# Nanobody swaps against a BrnT family toxin

The target is a bacterial BrnT family toxin.

Target sequence: MVYTKNKSFSFEWDNLKSEKNLKKHGVSFELAMTVFDDPWAWITTDEKHSTVTEVREWIVGLSDNGVLVVVFTKRLHGKVYRIISARAASRRERRIYEDFKKLSF

Starting nanobody, numbered sequentially: EVKLVESGGGLVQPGGSLRLSCAASGFTGDFNLAGWYRQTPGKQRDLVADINILGRIRYGDSVKGRFTISRDNTKNTVYLQMNSLKPEDTAVYYCARFDVIGLTALKYWGQGTQVTVSS

Folding the sequences together gives this model.
Amino acid sequence: MVYTKNKSFSFEWDNLKSEKNLKKHGVSFELAMTVFDDPWAWITTDEKHSTVTEVREWIVGLSDNGVLVVVFTKRLHGKVYRIISARAASRRERRIYEDFKKLSF
Amino acid sequence: EVKLVESGGGLVQPGGSLRLSCAASGFTGDFNLAGWYRQTPGKQRDLVADINILGRIRYGDSVKGRFTISRDNTKNTVYLQMNSLKPEDTAVYYCARFDVIGLTALKYWGQGTQVTVSS
């Protein structure tokens, strides 16, 4: 199988939030970025935490160290992805991730 | 209601080209994964190519280098350019779209378009 990389966006984050996230969840935002390279990652809107001016989204995908849930928002018309939080996926979320992969076959 | 419509299939000689299109209606956002799958009678559907919301692309081994998937988000349409066609590419080609809403996986398929490669 051939996977074609296409990097048309960059990442940003608040350094204090990154430090808090690492203490709370054990996940660095550097690790969280690697989820965006997973061809089977899925994205959905975080309706509970979105506003009219800031749509928050979840990406669930395989990182360099396990399946993560990463909360992010798009800036600059999708040219910048701002990472807000990241954590290990729950058992239920991992099951949905595996089921999503099966739907693509 | 969500609807996928394939077009561009047909009969072509070996070495020829076809371009498949899959237009989606009833969707208001981006798809998580969209692509093309093919099936011959009595066999399972095989991946031909797919593209995710971030632009990551996969190809089946037998079509790599000959087929190109692309999309036009403004038209909610996914394309498959098929070059250097071989008799082995003969199949029904299905467009599919996969999404996740509220932790529910949703799967949509088109009706299929026949591609026949024969001299």
């Amino acid at each position: 199988m051939v996977y074609t990389k296409n990097k048309s966006f960059s990442f940003e984050w608040d350094n204090l939030k990154s430090e808090k996230n690492l203490k709370k969840h054990g996940v660095s935002f550097e690790l969280a970025m690697t989820v965006f390279d997973d061809p089977w990652a899925w994205i959905t809107t975080d309706e509970k935490h979105s506003t009219v001016t800031e749509v928050r989204e979840w990406i669930v995908g395989l990182s360099d160290n396990g399946v993560l849930v990463v909360v992010f928002t798009k800036r600059l018309h999708g040219k910048v992805y701002r990472i807000i939080s990241a954590r290990a996926a729950s058992r239920r979320e991992r099951r949905i991730y595996e089921d999503f992969k099966k739907l693509s076959f | 209601e969500v609807k996928l419509v394939e077009s561009g299939g047909g009969l072509v000689q070996p070495g020829g080209s076809l371009r498949l299109s899959c237009a989606a209606s009833g969707f208001t956002g981006d798809f998580n994964l969209a692509g093309w799958y093919r099936q011959t009678p009595g066999k399972q559907r095989d991946l031909v190519a797919d593209i995710n919301i971030l632009g990551r692309i996969r190809y089946g081994d037998s079509v790599k280098g000959r087929f190109t998937i692309s999309r036009d988000n403004t038209k909610n349409t996914v394309y498959l350019q098929m070059n250097s066609l071989k008799p082995e590419d003969t199949a029904v080609y299905y467009c599919a779209r996969f999404d996740v809403i509220g932790l529910t996986a949703l799967k949509y398929w088109g009706q299929g378009t026949q591609v026949t490669v024969s001299s």

All structures and shifts in binding described here are computed predictions, and none has been checked by experiment.

## G55H+R58S

Q: What does G55H+R58S in CDR2 do to the starting design?

A: The modelled interaction stays about the same, so the start remains the incumbent. Binder R58 lies against target M1, P39, W40 and F105 and hydrogen-bonds to target S104, whereas S58 only grazes target P39 and W40. Binder position 55 is peripheral with either residue. The arginine's contacts seem dispensable in this pairing.

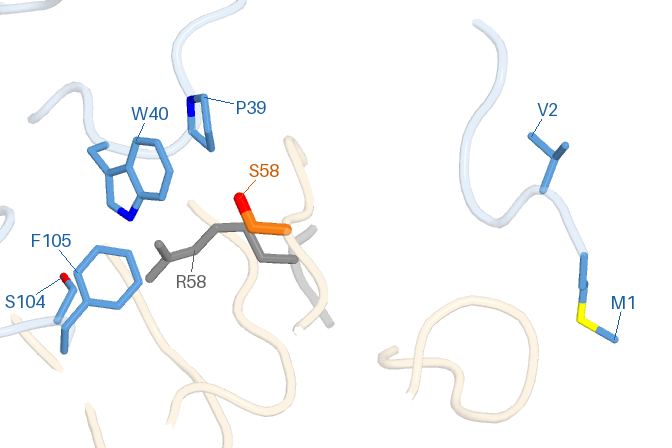
R58S near target P39, W40, S104 and F105, with the old side chain gray, the new one orange and target residues blue. The close-ups each come from a single predicted structure, whose polar contacts are dashed; the text counts only contacts that most of the models share.

## L33D

Q: How does L33D in CDR1 fare?

A: The modelled interaction gets weaker, and the incumbent stays. Binder L33 only brushes target P39, F100 and S104, and the mutant cannot be placed reliably, so contacts offer little explanation. A charge here may unsettle the binder's own loop.

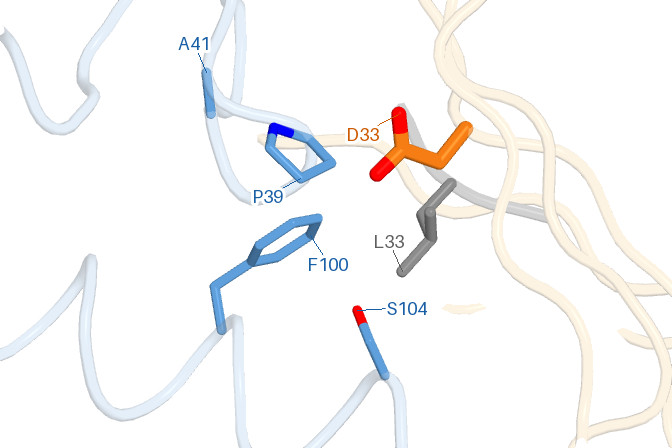
L33D beside target P39, F100 and S104.

## N32D

Q: What follows from N32D in CDR1?

A: A much weaker modelled interaction follows, and the swap is dropped. Binder N32 rests against target W42, I43 and F100 and hydrogen-bonds to the I43 backbone. The mutant has no dependable pose. Aspartate is similar in size but lacks the amide's hydrogen-bond donor, and its charge probably suits these aromatic neighbours poorly.

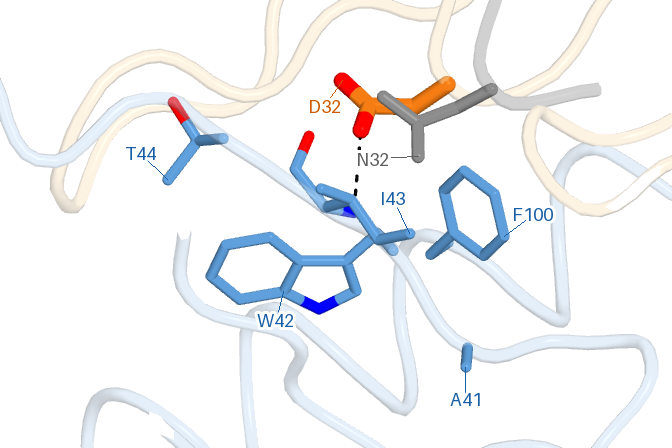
N32D among target W42, I43 and F100.

## L103Y

Q: Does L103Y in the binder's CDR3 make a difference?

A: The modelled interaction is essentially unchanged, and leucine stays. Binder L103 touches target W42 and I96, while tyrosine meets target R92, E93 and I96 and hydrogen-bonds to E93. Elsewhere, binder R56 settles against target D37 but loses its bond to the target F36 backbone. Gains and losses may cancel.

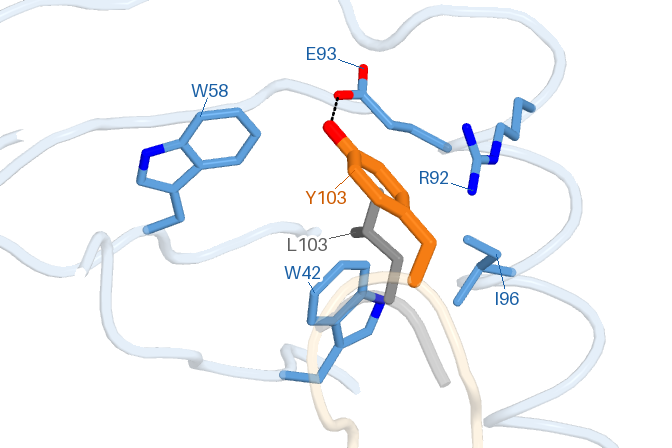
L103Y with target W42, R92, E93 and I96.

## N32R+L54Y

Q: What happens with N32R+L54Y, in CDR1 and CDR2?

A: The modelled interaction gets far weaker, so neither swap is kept. The mutant replaces the amide that bonds to the target I43 backbone, along with a leucine nestled against target F36, I43 and Y81. Either larger side chain could crowd the interface, but the pose is uncertain and their effects cannot be separated.

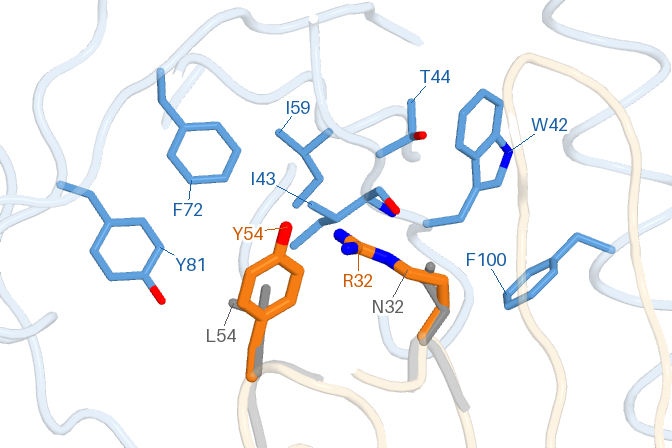
N32R+L54Y laid onto the earlier design's pose, near target W42, I43, Y81 and F100.

## R56I

Q: How does R56I in CDR2 compare with the incumbent?

A: The modelled interaction gets stronger, and this mutant becomes the incumbent. Binder R56 makes a salt bridge with target D37 and hydrogen bonds to target Y3 and the F36 backbone. Isoleucine gives these up and lies against target Y3, D37 and P39. Binder N52 also gains packing against target P39, while binder L54 leaves target Y81. A compact hydrophobic group may fit better here, without the cost of stripping water from arginine.

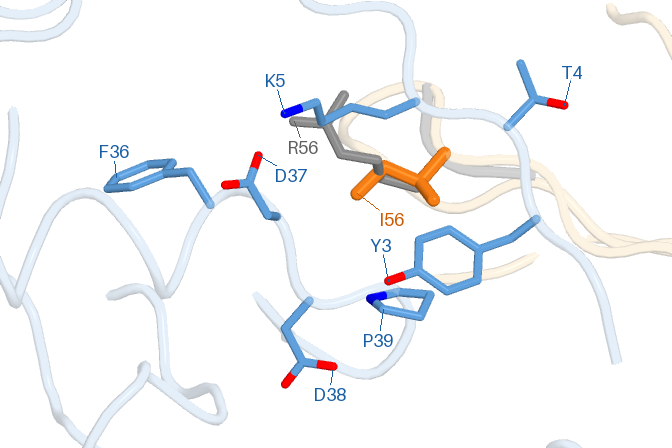
R56I beside target Y3, F36, D37 and P39.

## K107A

Q: What is the effect of K107A in CDR3?

A: It makes the modelled interaction much stronger and joins R56I in the incumbent. Both lysine and alanine touch target L103, but binder A105 now also reaches target D99 and F100. Removing a long, charged side chain plausibly lets CDR3 settle against this target helix.

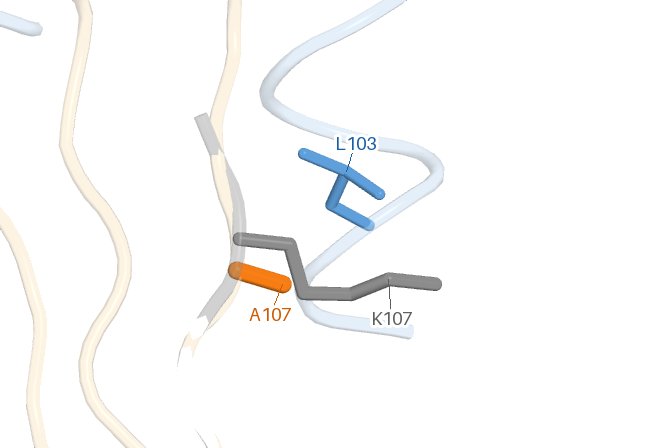
K107A next to target L103.

## I56L+V100W

Q: How does I56L+V100W, in CDR2 and CDR3, turn out?

A: The modelled interaction weakens sharply, and the incumbent stands. Binder I56 contacts target D37, D38 and P39, of which leucine retains only D37. Tryptophan meets the same target residues as valine: W42, I96 and F100. The pose shifts, and despite new contacts elsewhere, binder N52 loses target P39 and binder N32 loses target F100. The added bulk may displace the binder, though either swap could contribute.

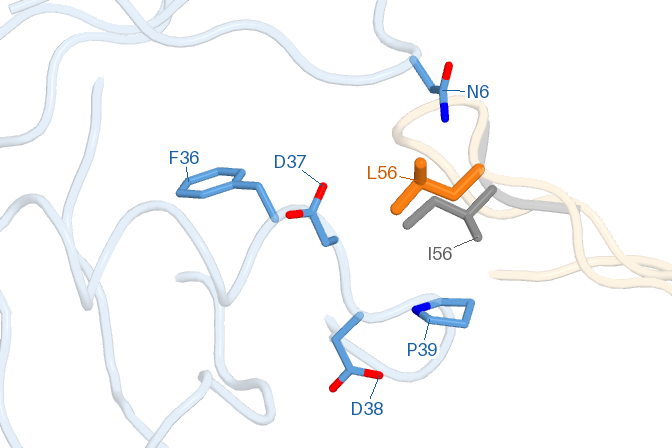
I56L near target D37, D38 and P39.

## V100L+L103Y

Q: What does V100L+L103Y do within CDR3?

A: It leaves the modelled interaction much weaker and is discarded. Binder position 100 keeps target W42 and I96 but loses F100, while the tyrosine adds target W58 and R92. Binder A105 and A107 lose target D99 and L103, respectively. L103Y alone is neutral in the starting design, so suspicion falls on V100L or the combination loosening CDR3 from the helix.

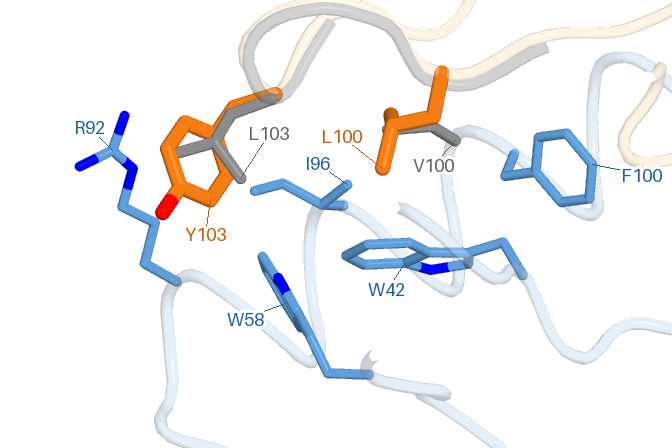
V100L+L103Y among target W42, W58, R92, I96 and F100.

## N52R+V100L

Q: Where does N52R+V100L, in CDR2 and CDR3, lead?

A: It leads to a far weaker modelled interaction, leaving the incumbent in place. Binder N52 hydrogen-bonds to the backbone of target D38 and P39. Arginine instead bonds to the backbone of target F100, K101 and L103 in a shifted pose. Binder L100 loses target I96 and F100, and binder L54 loses target I43. The new bonds apparently cannot make up for the disrupted fit.

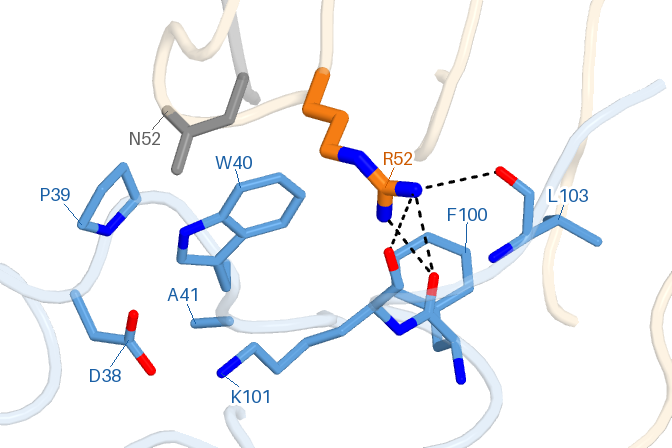
N52R with target D38, P39, W40, F100, K101 and L103.

## F98L+L103G

Q: How does the binder respond to F98L+L103G in CDR3?

A: Its modelled interaction holds roughly steady, and the incumbent is retained. Leucine at binder position 98 preserves the contacts with target F100, L103 and S104. Glycine gives up packing against target I96 and merely skims it. This suggests that position 98 can manage without a ring and that the binder's L103 side chain adds little.

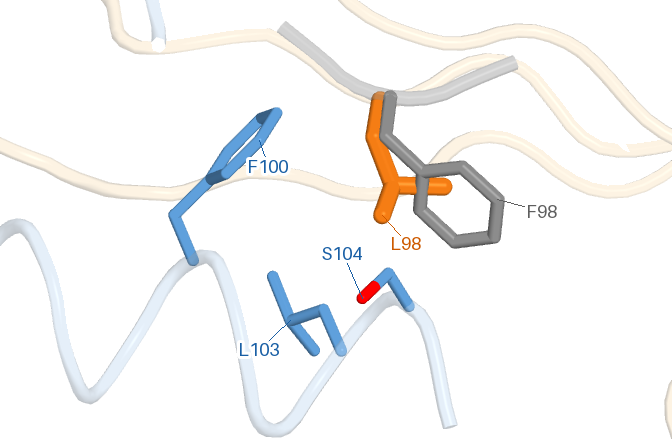
F98L against target F100, L103 and S104.

## L54Y

Q: What does L54Y in CDR2 do by itself?

A: The modelled interaction gets much weaker, so leucine stays. Binder L54 sits against target F36 and I43, and no trustworthy pose emerges with tyrosine. This hydrophobic patch may not readily accommodate the larger ring or its hydroxyl.

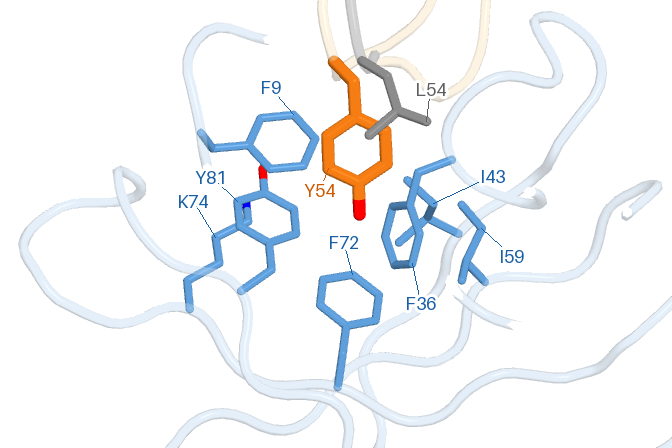
L54Y near target F36, I43, I59 and Y81.

## I56Y+F98H

Q: What comes of I56Y+F98H, in CDR2 and CDR3?

A: The modelled interaction is weaker, and the pair is set aside. Binder Y56 adds target Y3 and K5 and a bond to the target F36 backbone, but loses D38. Binder H98 bonds to the target L103 backbone while losing target F100 and S104. Binder N52 also loses its bond to target D38. Lost packing may outweigh the new polar contacts, though neither swap is isolated.

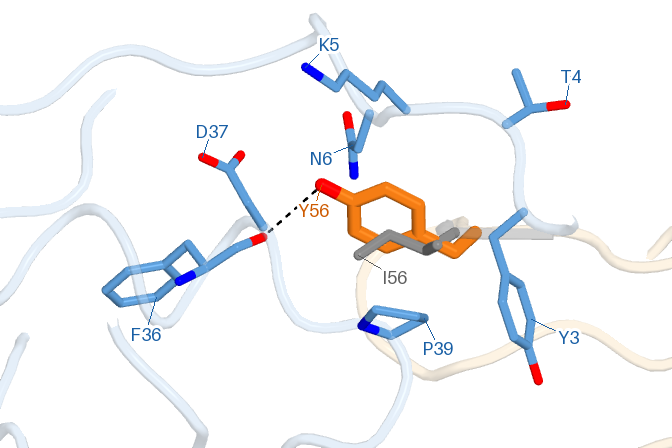
I56Y beside target Y3, K5, F36, D37 and P39.

## D99R

Q: How does D99R in the binder's CDR3 fare?

A: The modelled interaction weakens greatly, and aspartate is kept. Either side chain makes only glancing contact with target F100, so the contacts do not explain the result. Reversing the charge might alter the loop's shape or electrostatics.

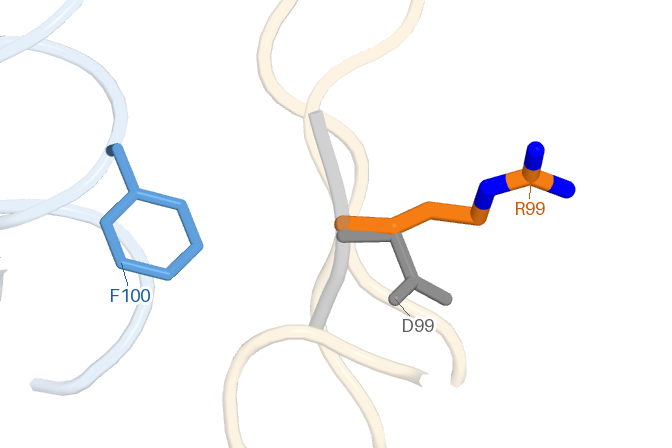
D99R near target F100.

## N32Q+A105P

Q: What happens with N32Q+A105P, in CDR1 and CDR3?

A: The modelled interaction strengthens, and both swaps enter the incumbent. Binder Q32 keeps the contacts with target W42 and F100 and the bond to the target I43 backbone. Proline adds target I96 to alanine's contacts with target D99, F100 and L103, while binder L103 moves from target I96 to W42. Proline may fill space and stiffen the loop, but the gain belongs to the pair.

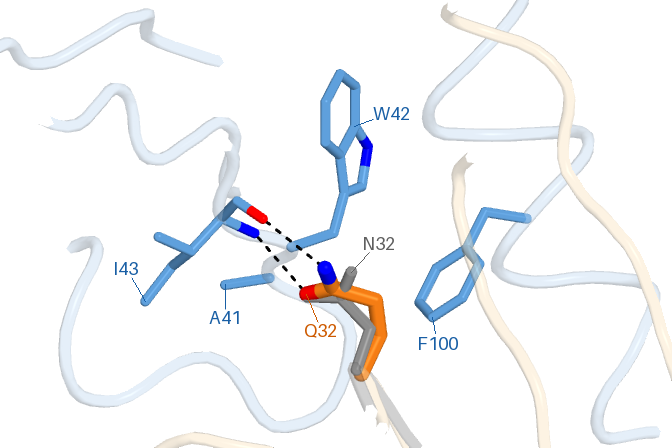
N32Q among target W42, I43 and F100.

## N52M+P105F

Q: How does N52M+P105F, in CDR2 and CDR3, compare?

A: Its modelled interaction is much weaker, so the incumbent holds. Methionine touches target P39 and W40 but cannot reproduce asparagine's bonds to the target backbone. Binder F105 gains target W42 while losing I96 and D99, and binder I56 loses target D37 and D38. Lost hydrogen bonds, excess bulk at the helix or both could be responsible.

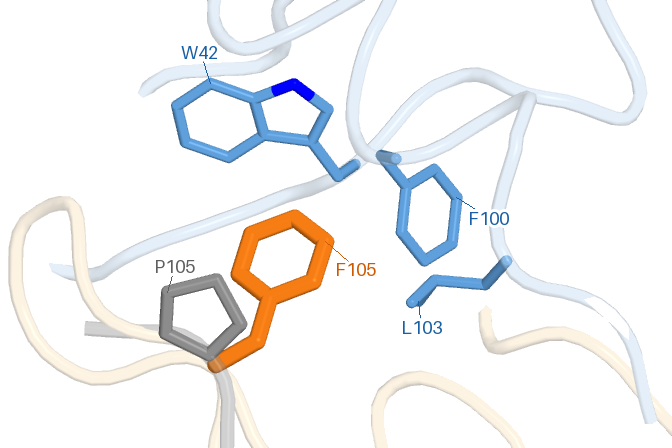
P105F near target W42, F100 and L103, with the old binder laid onto the new pose.

## L54Y+R58I

Q: What is the effect of L54Y+R58I in CDR2?

A: The modelled interaction becomes far weaker, and neither swap is adopted. Binder I58 keeps arginine's contacts with target P39 and W40. Binder Y54 reaches beyond target F36 and I43 to F9, I59 and Y81, so the contacts alone do not explain the decline. Given its result as a single swap, L54Y is the likely cause.

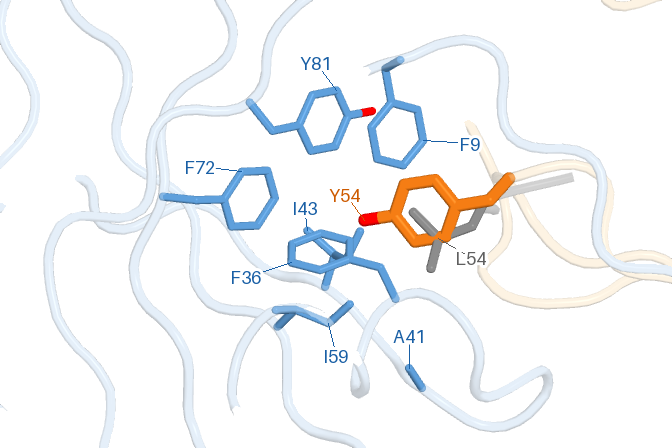
L54Y among target F9, F36, I43, I59 and Y81.

## Q32W

Q: What does Q32W in CDR1 do?

A: It makes the modelled interaction much weaker, and glutamine remains. Binder Q32 fits against target W42 and F100 while bonding to the target I43 backbone. The mutant's placement is uncertain, but tryptophan is probably too bulky to do the same.

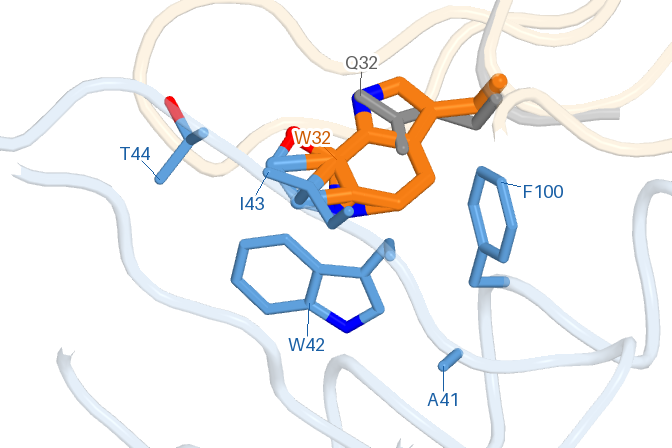
Q32W beside target W42, I43 and F100.

## What this target wants from a binder

The best design carries N32Q+R56I+A105P+K107A, with a confidently predicted interface and a much stronger modelled interaction than the start.

Final sequence: EVKLVESGGGLVQPGGSLRLSCAASGFTGDFQLAGWYRQTPGKQRDLVADINILGIIRYGDSVKGRFTISRDNTKNTVYLQMNSLKPEDTAVYYCARFDVIGLTPLAYWGQGTQVTVSS

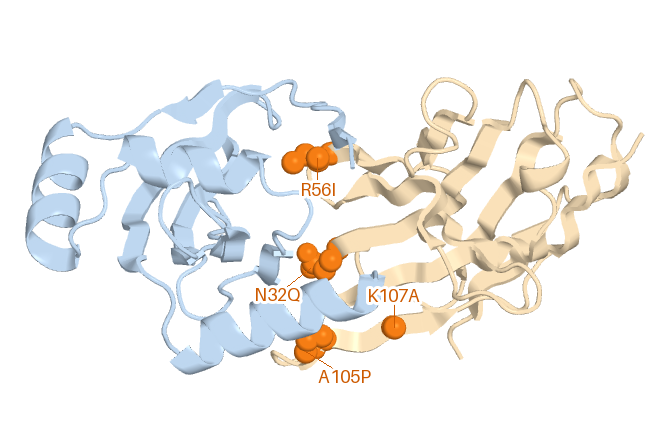
The whole final complex, with the target pale blue, the binder pale orange and side chains that differ from the start as orange spheres.

The predictions favor neutral amides that reach the target backbone: glutamine or asparagine at binder position 32 for target I43, and asparagine at binder position 52 for target D38 and P39. Nearby they favor aliphatic packing, with binder I53 and L54 on target I43, L54 also on target F36, and binder I56 along target D37 to P39.

In CDR3, the favored surface is nonpolar and mostly compact. Binder V100 meets target W42 and F100, while binder F98, P105 and A107 cover the target helix from I96 to S104. Binder positions 55, 58 and 103 appear more tolerant, and leucine may serve at 98.

The predictions argue against aspartate or tryptophan at binder position 32, aspartate at 33, tyrosine at 54, arginine at 56 or 99, and lysine at 107. Replacing binder N52 or enlarging binder V100 also looks unfavorable, although that evidence comes only from paired swaps.